The landmark of this site is a phenylalanine, held in a loop just behind a lysine and a proline and within reach of the binder's framework. It belongs to a DUF2141 domain-containing protein from Pedobacter, and the binder is a nanobody. Every structure and every binding result described here was computed by a model; none was measured at the bench.

Target sequence: MKQIIKSIAIIIMVISLTNLKSFGQEALNIKVSNIKINSGKIIVEIYNAKNNWLKTPFRKVVLLTNQEVQTASFQVPYGNYAVTIYQDLNSNGETDMNFIGIPKEPVGFGNNYKPFGEPKYESCLIAFTATLKPQEIKLYKVF

Starting nanobody: EVQLVESGGGVVQPGGSLRLSCVASRIDVGESVMAWYRQTPGNQRDWLATISPDDRTFYADSVKGRFTVSRDNAKNTVYLQMNSLRPEDTALYYCRDDNDWYWGQGTLVTVSS

Computed backbone of the complex, before any changes:
């Protein structure tokens, strides 16, 4: 009797936690195209606060490079997210830069924004709502 | 080819207003990240304002509250309304398609008495 009650309470708590985790979270899907096939990995990062811009992403997804197109999926609340993507060709976990600070590897940003100088957080923002149009970010090389 | 043509620059007194226009061809400003920049001699182009495809607008601190970016999709045109102009706003003003490397030719704004 006591062991059965503990097991039921644990099951109820687990069900409640999983339901709570699913409540208020939706799939933000970002299609990444122009991937260099079979070369390193794709790092897709989203930011939900300007204070963390290009320092600490809110979420990160790693994609394979076995196809020219891959989809990153984030389970997050509706809201505003700035998106950065890079193809880490040498798998060092970071974007390689040339000597003047320009990325050597393919990159992409929310809204297909192509920065002039340092990337602006605001220009990379997408408004994730129930009516958000499909998002596709095409990778490009700066040089 | 893509073209961005700025206009509306001129000479204005401090405290005055100007509205700049950027007419685009071969891109859809309604689906683009459009931005305004300015340049003084000997300096890099400075970002001023952005309008995103979802019509949200963002401003540099130096112009927030004085400048307003907008667009008219039917005319394929982006605007910069500049109010409370100061001598330090004197510059060559550029519009850019921030989805690509397309710049306008610039329009000169001079703020002087």

Residues are numbered sequentially along each chain. The phenylalanine is Phe116 of the target, and the binder's Trp103 packed against it. The loop leading up to it, from Asn111 to Pro115, met most of CDR3: Arg96 hydrogen-bonded to the backbone of Lys114, Asp98 packed on Tyr113 and paired backbone to backbone with Lys114, Asn99 hydrogen-bonded to the backbone of Asn111 and Asn112, and Trp101 lay on Lys114, Pro115 and Tyr140. CDR1 supplied Glu31, in a salt bridge with Lys133, and Val33, against Asn111. From CDR2, Pro53 also touched Asn111, Arg56 hydrogen-bonded to Asn80 and packed on Leu125, and Phe58 covered Glu122 and Leu125. Framework Trp47 rested on Lys120. This design was the first baseline.

## Mutant 1: positions 31, 98 and 99

The changes were glutamate 31 to leucine, aspartate 98 to alanine and asparagine 99 to tryptophan. The old residues supplied the salt bridge to Lys133, the contacts with Tyr113 and Lys114, and the hydrogen bonds to the backbone of Asn111 and Asn112. The mutant was predicted to bind much worse, so the baseline stood. The model settled on no reliable arrangement, leaving no new contacts to read. One likely factor is that leucine has no charge to offer Lys133, though the three changes cannot be separated.

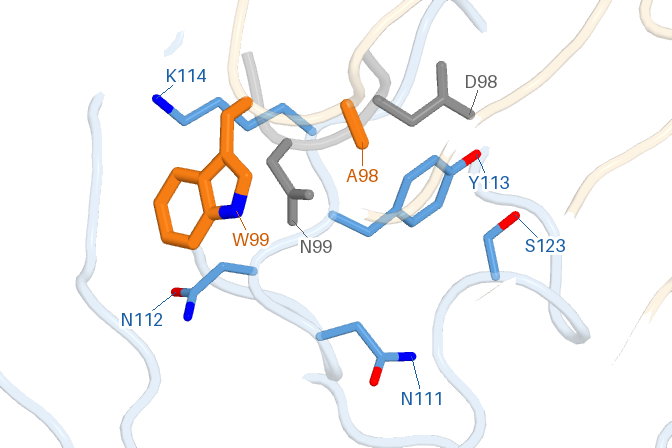
Binder changes asparagine 99 to tryptophan and aspartate 98 to alanine, laid onto the earlier pose, with the old side chains gray, the new ones orange and target residues Asn111, Asn112, Tyr113, Lys114 and Ser123 blue. Dashes in these pictures mark polar contacts in a single prediction; only those that persist from model to model count as bonds in the text.

## Mutant 2: positions 58, 98 and 101

Here phenylalanine 58 became tyrosine, aspartate 98 became glycine and tryptophan 101 became aspartate. Phe58 had covered Glu122 and Leu125, Asp98 had met Tyr113 and Lys114, and Trp101 had spanned Lys114, Pro115 and Tyr140. Predicted affinity fell sharply, and the baseline was kept. The new interface could not be resolved with confidence. Swapping a broad aromatic ring for a small charged group at 101 probably hurt, but no single change can be blamed.

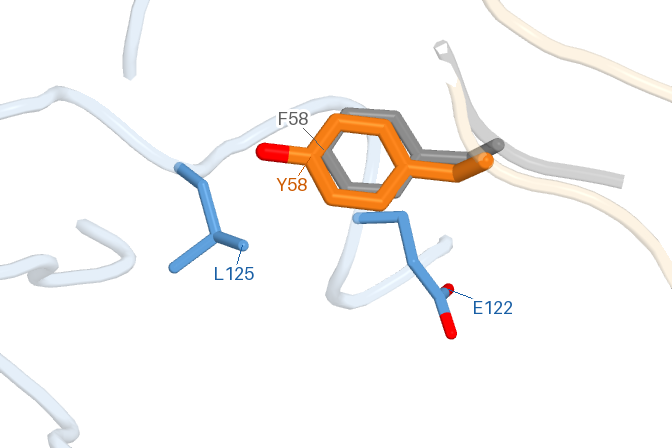
The binder change phenylalanine 58 to tyrosine, shown beside target residues Glu122 and Leu125.

## Mutant 3: positions 33, 98 and 99

This mutant carried valine 33 to isoleucine, aspartate 98 to leucine and asparagine 99 to tyrosine. In the baseline, Val33 packed on Asn111, Asp98 served Tyr113 and Lys114, and Asn99 held the backbone of Asn111 and Asn112. The combination was much inferior by the score and was not carried forward. Its pose was too uncertain to show what replaced those contacts. Both CDR3 changes brought in bulkier side chains, which may have crowded the loop.

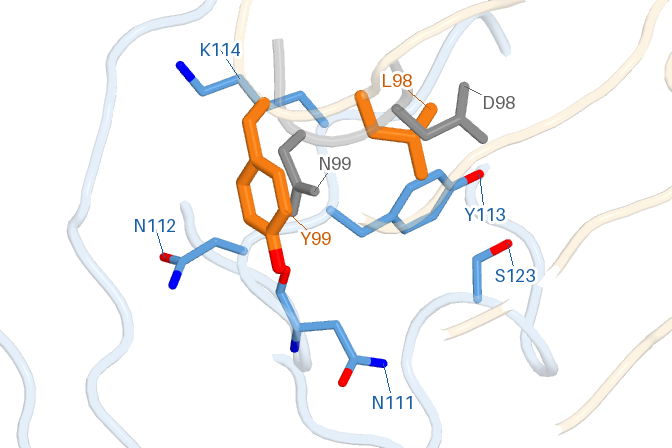
Binder changes asparagine 99 to tyrosine and aspartate 98 to leucine, laid onto the earlier pose, near target residues Asn111, Asn112, Tyr113, Lys114 and Ser123.

## Mutant 4: position 99

A single change, asparagine 99 to glutamate, tested the residue whose side chain hydrogen-bonded to the backbone of Asn111 and Asn112. It was predicted to be strongly deleterious, and the baseline did not move. No dependable contacts emerged for Glu99. Because nothing else differed, the loss belongs to this substitution; a longer, negatively charged side chain was probably a poor replacement for a compact neutral one.

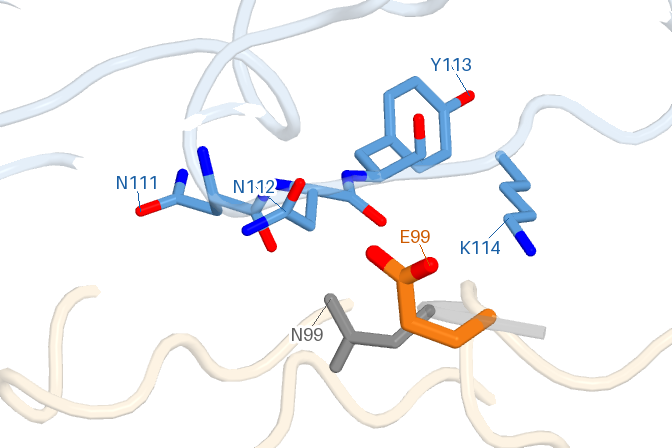
The binder change asparagine 99 to glutamate, laid onto the earlier pose, with target residues Asn111, Asn112, Tyr113 and Lys114.

## Mutant 5: position 96

Arginine 96 to tyrosine was also made alone. The arginine side chain had hydrogen-bonded to the backbone of Lys114. The mutant was predicted to bind far worse than the baseline, which therefore remained in place. The model gave no trustworthy placement for Tyr96. Tyrosine is aromatic and uncharged, and it likely could not stand in for arginine's long, strongly polar side chain.

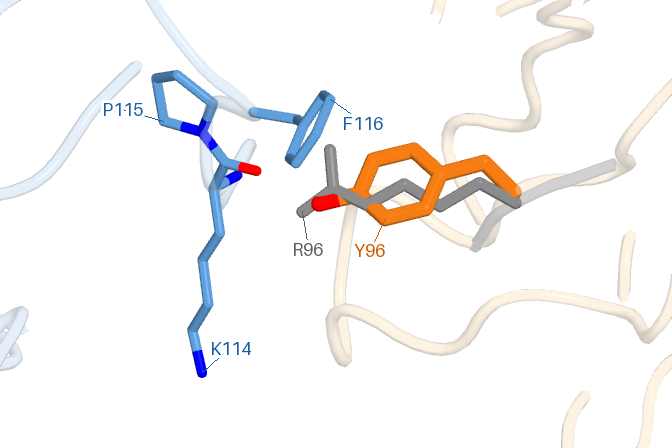
The binder change arginine 96 to tyrosine, laid onto the earlier pose, near target residues Lys114, Pro115 and Phe116.

## Mutant 6: positions 56, 58 and 98

Three changes came together: arginine 56 to proline, phenylalanine 58 to tryptophan and aspartate 98 to asparagine. Arg56 had hydrogen-bonded to Asn80 and packed on Leu125, Phe58 had touched Glu122 and Leu125, and Asp98 had engaged Tyr113 and Lys114. Predicted affinity dropped by a wide margin, so the baseline was retained. The replacement contacts remained undefined. Proline at 56 has no polar side chain with which to replace the link to Asn80, a plausible part of the loss but not an isolated one.

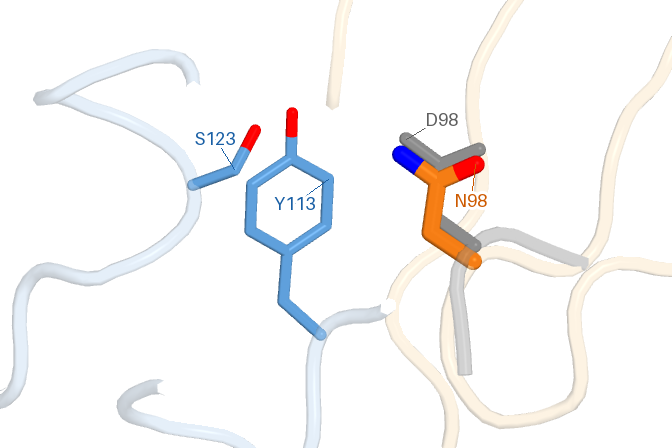
The binder change aspartate 98 to asparagine, laid onto the earlier pose, with target residues Tyr113 and Ser123.

## Mutant 7: positions 56, 96 and 98

The changes were arginine 56 to leucine, arginine 96 to histidine and aspartate 98 to tyrosine. They replaced the partner of Asn80 and Leu125, the side chain bonded to the backbone of Lys114, and the residue that met Tyr113 and Lys114. The mutant was predicted to bind worse, and the baseline carried on. Again, the model was unsure how the new side chains sat. Leucine could still offer a nonpolar surface to Leu125 but no hydrogen bond to Asn80, which may account for some of the deficit.

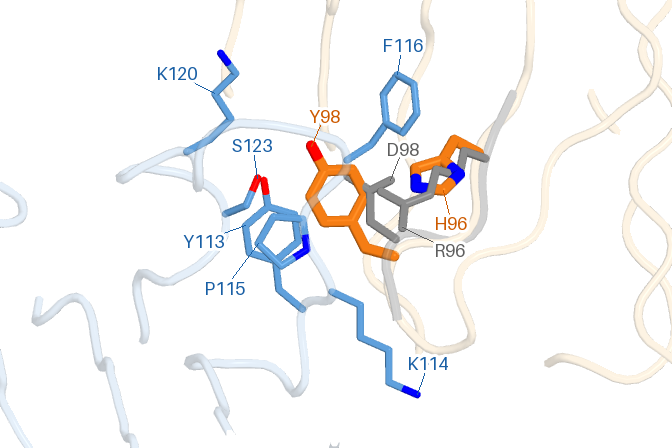
Binder changes aspartate 98 to tyrosine and arginine 96 to histidine, laid onto the earlier pose, near target residues Tyr113, Lys114, Pro115, Phe116, Lys120 and Ser123.

## Mutant 8: positions 50, 56 and 96

Threonine 50 to phenylalanine joined arginine 56 to lysine and arginine 96 to histidine. Thr50 made only marginal contact with Ser123, while the two arginines reached Asn80 and Leu125 and the backbone of Lys114, respectively. The result was much inferior by the score, leaving the baseline unchanged. None of the new contacts could be assigned. Phenylalanine is far larger than threonine and may not have fitted, but the arginine changes are equally open to suspicion.

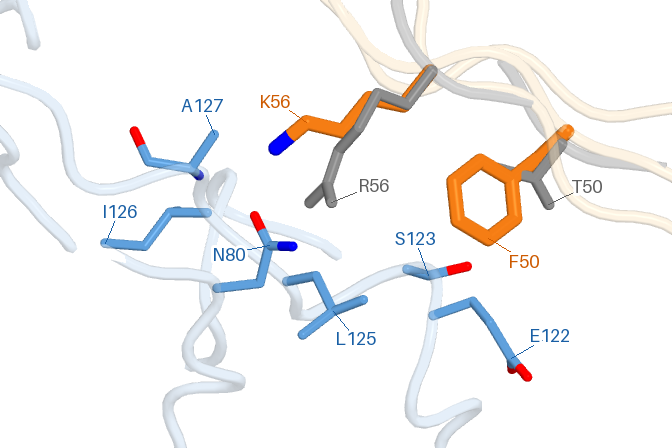
Binder changes arginine 56 to lysine and threonine 50 to phenylalanine, laid onto the earlier pose, with target residues Asn80, Glu122, Ser123, Leu125, Ile126 and Ala127.

## Mutant 9: positions 31, 33 and 56

This set comprised glutamate 31 to glutamine, valine 33 to threonine and arginine 56 to phenylalanine. At stake were the salt bridge with Lys133, the packing on Asn111, and the contacts with Asn80 and Leu125. Together the changes were predicted to be highly deleterious, and none was kept. The modelled interface was too doubtful to interpret. Glutamine is close to glutamate in size but lacks its charge, so a weaker attraction to Lys133 is one reasonable inference.

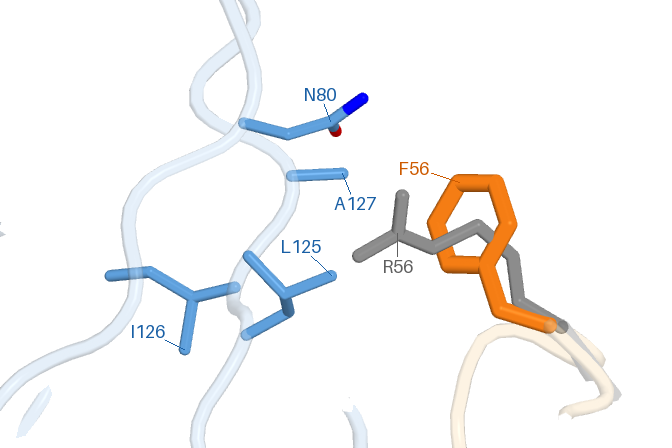
The binder change arginine 56 to phenylalanine, laid onto the earlier pose, near target residues Asn80, Leu125, Ile126 and Ala127.

## Mutant 10: position 53

Proline 53 to aspartate was a lone change at the CDR2 residue that packed on Asn111. The mutant was predicted to bind much worse, and proline stayed in the baseline. No firm contact could be read for Asp53. A compact nonpolar residue had given way to a charged one, which probably suited the packing against Asn111 poorly.

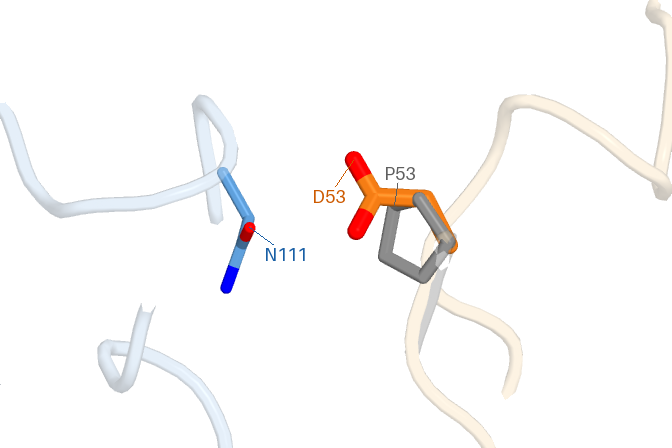
The binder change proline 53 to aspartate, laid onto the earlier pose, beside target residue Asn111.

## Mutant 11: position 53

The same proline, still packed on Asn111, was next changed to arginine, again alone. Predicted affinity fell just as clearly into the much-worse range, and the baseline held. Arg53 had no reliably predicted partner. With aspartate and arginine both failing, the sign of the charge seems to matter less than the loss of a compact, nonpolar side chain.

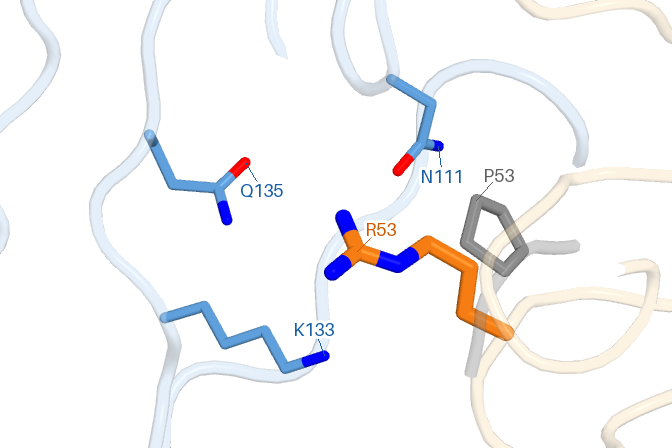
The binder change proline 53 to arginine, with target residues Asn111, Lys133 and Gln135.

## Mutant 12: positions 29, 52 and 99

Valine 29 to isoleucine and serine 52 to leucine altered residues without a steady target contact; asparagine 99 to tyrosine altered the one bonded to the backbone of Asn111 and Asn112. The trio was predicted to bind worse, so the baseline was not replaced. Its contacts were left unsettled. Tyrosine's bulk at 99 is a plausible cause, given what asparagine did there, but the other two changes were not tested separately.

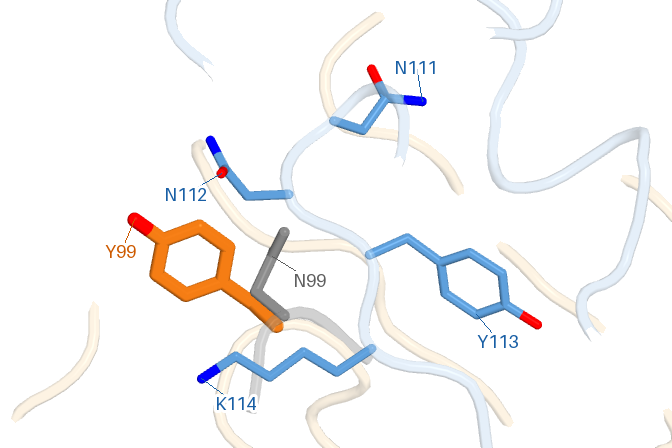
The binder change asparagine 99 to tyrosine, near target residues Asn111, Asn112, Tyr113 and Lys114.

## Mutant 13: position 99

Asparagine 99 to serine was made by itself, at the side chain that bonded to the backbone of Asn111 and Asn112. It was predicted to bind far better and became the new baseline. Ser99 kept a side-chain hydrogen bond to the backbone of Asn111, packed on Asn112, and used its own backbone to hydrogen-bond to Lys114. Elsewhere, Asp54 gained contact with Ala127, while Trp101 lost Pro115. Serine is smaller than asparagine yet still polar, which probably let it sit closer to the loop without giving up hydrogen bonding.

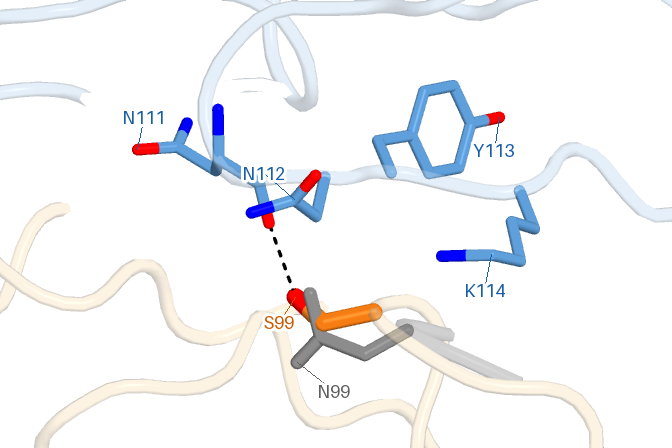
The binder change asparagine 99 to serine, with target residues Asn111, Asn112, Tyr113 and Lys114.

## Mutant 14: positions 50, 52 and 58

On the Ser99 baseline, threonine 50 became leucine, serine 52 became leucine and phenylalanine 58 became tyrosine. Thr50 had only grazed Ser123, Ser52 had no steady partner, and Phe58 packed on Glu122. The mutant was superior by the score, and all three changes entered the baseline. Leu52 now packed on Ser123, Leu50 lightly touched Lys120 and Ser123, and Tyr58 stayed on Glu122; Asp54 lost its packing on Ala127. Leucine's larger side chain at 52 likely explains the added contact, but the gain in predicted affinity belongs to the group.

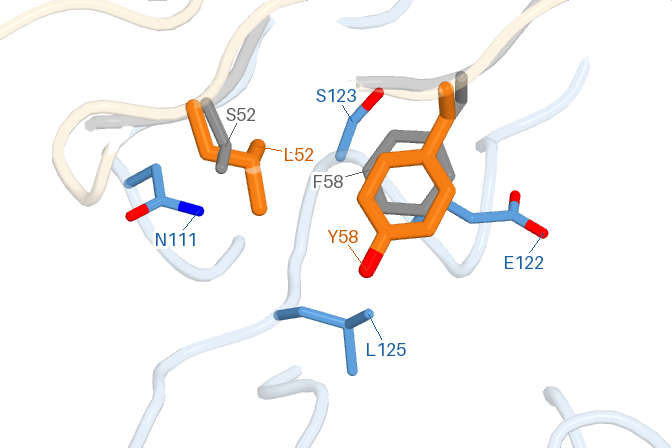
Binder changes phenylalanine 58 to tyrosine and serine 52 to leucine, near target residues Asn111, Glu122, Ser123 and Leu125.

## Mutant 15: positions 33, 54 and 96

Valine 33 to threonine, aspartate 54 to leucine and arginine 96 to lysine were combined. Val33 packed on Asn111, Asp54 had slight contact with Ala127, and Arg96 bonded to the backbone of Lys114. Predicted affinity fell heavily, and the baseline survived intact. The new side chains had no dependable contacts. Lysine keeps arginine's positive charge, so charge alone may not be enough at 96, although the accompanying changes leave that uncertain.

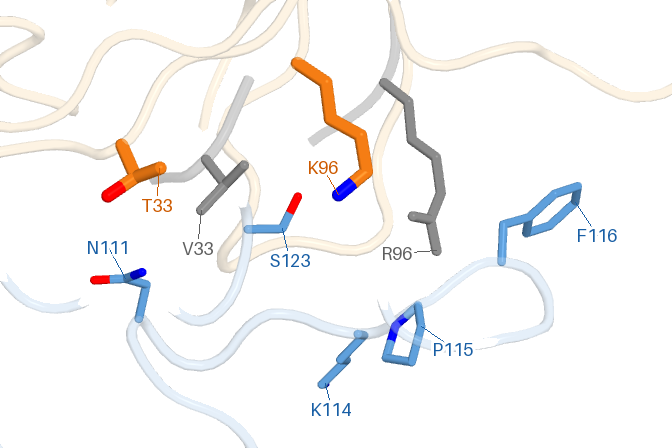
Binder changes valine 33 to threonine and arginine 96 to lysine, with target residues Asn111, Lys114, Pro115, Phe116 and Ser123.

## Mutant 16: position 58

Tyrosine 58 to alanine, the only change, trimmed the residue packed on Glu122. The mutant was predicted to bind worse, and Tyr58 remained in the baseline. Ala58 still packed on Glu122, so the list of contacts does not explain the drop by itself. Losing the aromatic ring probably left less surface against the target.

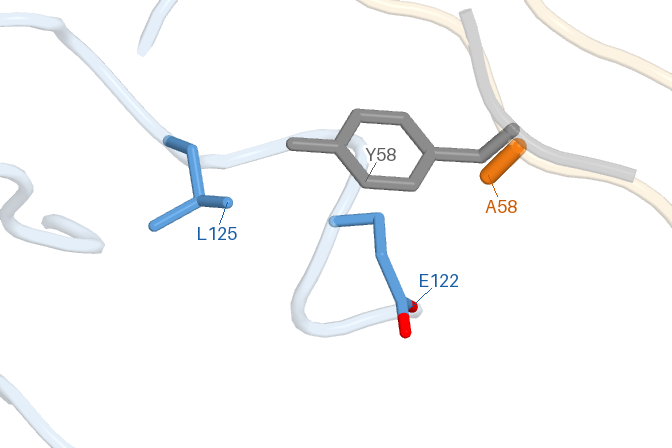
The binder change tyrosine 58 to alanine, beside target residues Glu122 and Leu125.

## Mutant 17: positions 53, 99 and 100

Proline 53 to tyrosine and aspartate 100 to tyrosine accompanied serine 99 back to asparagine. Pro53 packed on Asn111, Ser99 bonded to Asn111 and Lys114, and Asp100 made faint contact with Asn112 and Lys114. The combination was predicted to bind much worse and was set aside. Its pose was not resolved well enough to identify new contacts. Restoring the larger asparagine probably contributed, since the reverse change had helped on its own, but the two tyrosines may also have cost something.

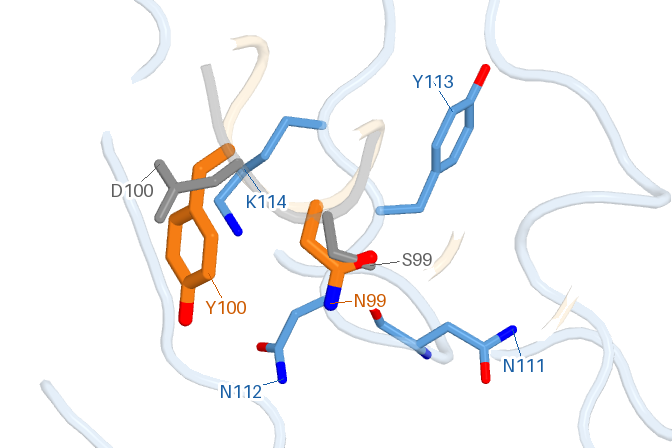
Binder changes serine 99 to asparagine and aspartate 100 to tyrosine, laid onto the earlier pose, with target residues Asn111, Asn112, Tyr113 and Lys114.

## The final design

The best design was mutant 14, which carried Leu50, Leu52, Tyr58 and Ser99. It was predicted to bind far better than the starting nanobody, with a confident modelled interface.

Final nanobody: EVQLVESGGGVVQPGGSLRLSCVASRIDVGESVMAWYRQTPGNQRDWLALILPDDRTYYADSVKGRFTVSRDNAKNTVYLQMNSLRPEDTALYYCRDDSDWYWGQGTLVTVSS

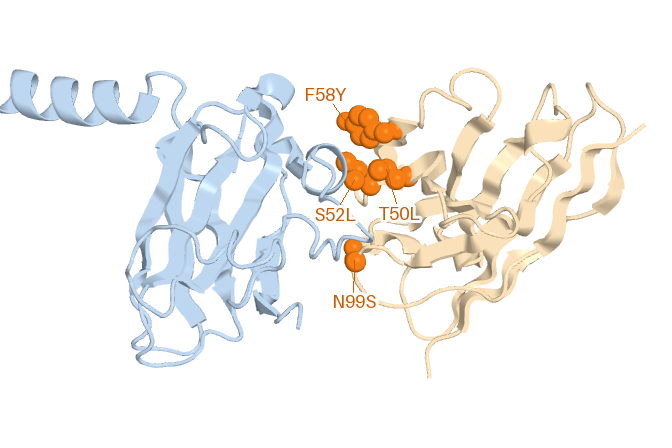
The whole final complex, with the target in pale blue, the binder in pale orange and the side chains that differ from the start as orange spheres.

## What this target wants from a binder

The predictions favor a CDR3 that meets the Asn111 to Lys114 loop with small or strongly polar groups. Position 99 gave the clearest lesson: serine beat asparagine, and glutamate failed, each as a lone change. Tryptophan and tyrosine also fared badly there, though only in combinations. Arginine is favored at 96, where tyrosine failed alone and histidine and lysine failed in company. Aspartate 98 is best kept for now; all five replacements sat in losing groups, so its own share is unproven.

In CDR2, compact, nonpolar proline is favored at 53, and charged side chains there are best avoided. An aromatic residue suits 58: tyrosine outdid alanine, but its merit over phenylalanine was never isolated. Leucine at 52 can reach Ser123, although it appeared in both a losing and a winning group. Arg56, with its hydrogen bond to Asn80, is worth preserving, with the caution that it was only ever changed alongside other residues.

The same caution covers Glu31, whose negative charge matches Lys133, Val33 against Asn111, and Trp101 across Lys114 and Tyr140. Around Phe116, the final model placed the binder's Tyr37, Arg45 and Trp103, with Trp47 on Lys120. None of these four was varied, so keeping them is the prudent course rather than a tested rule.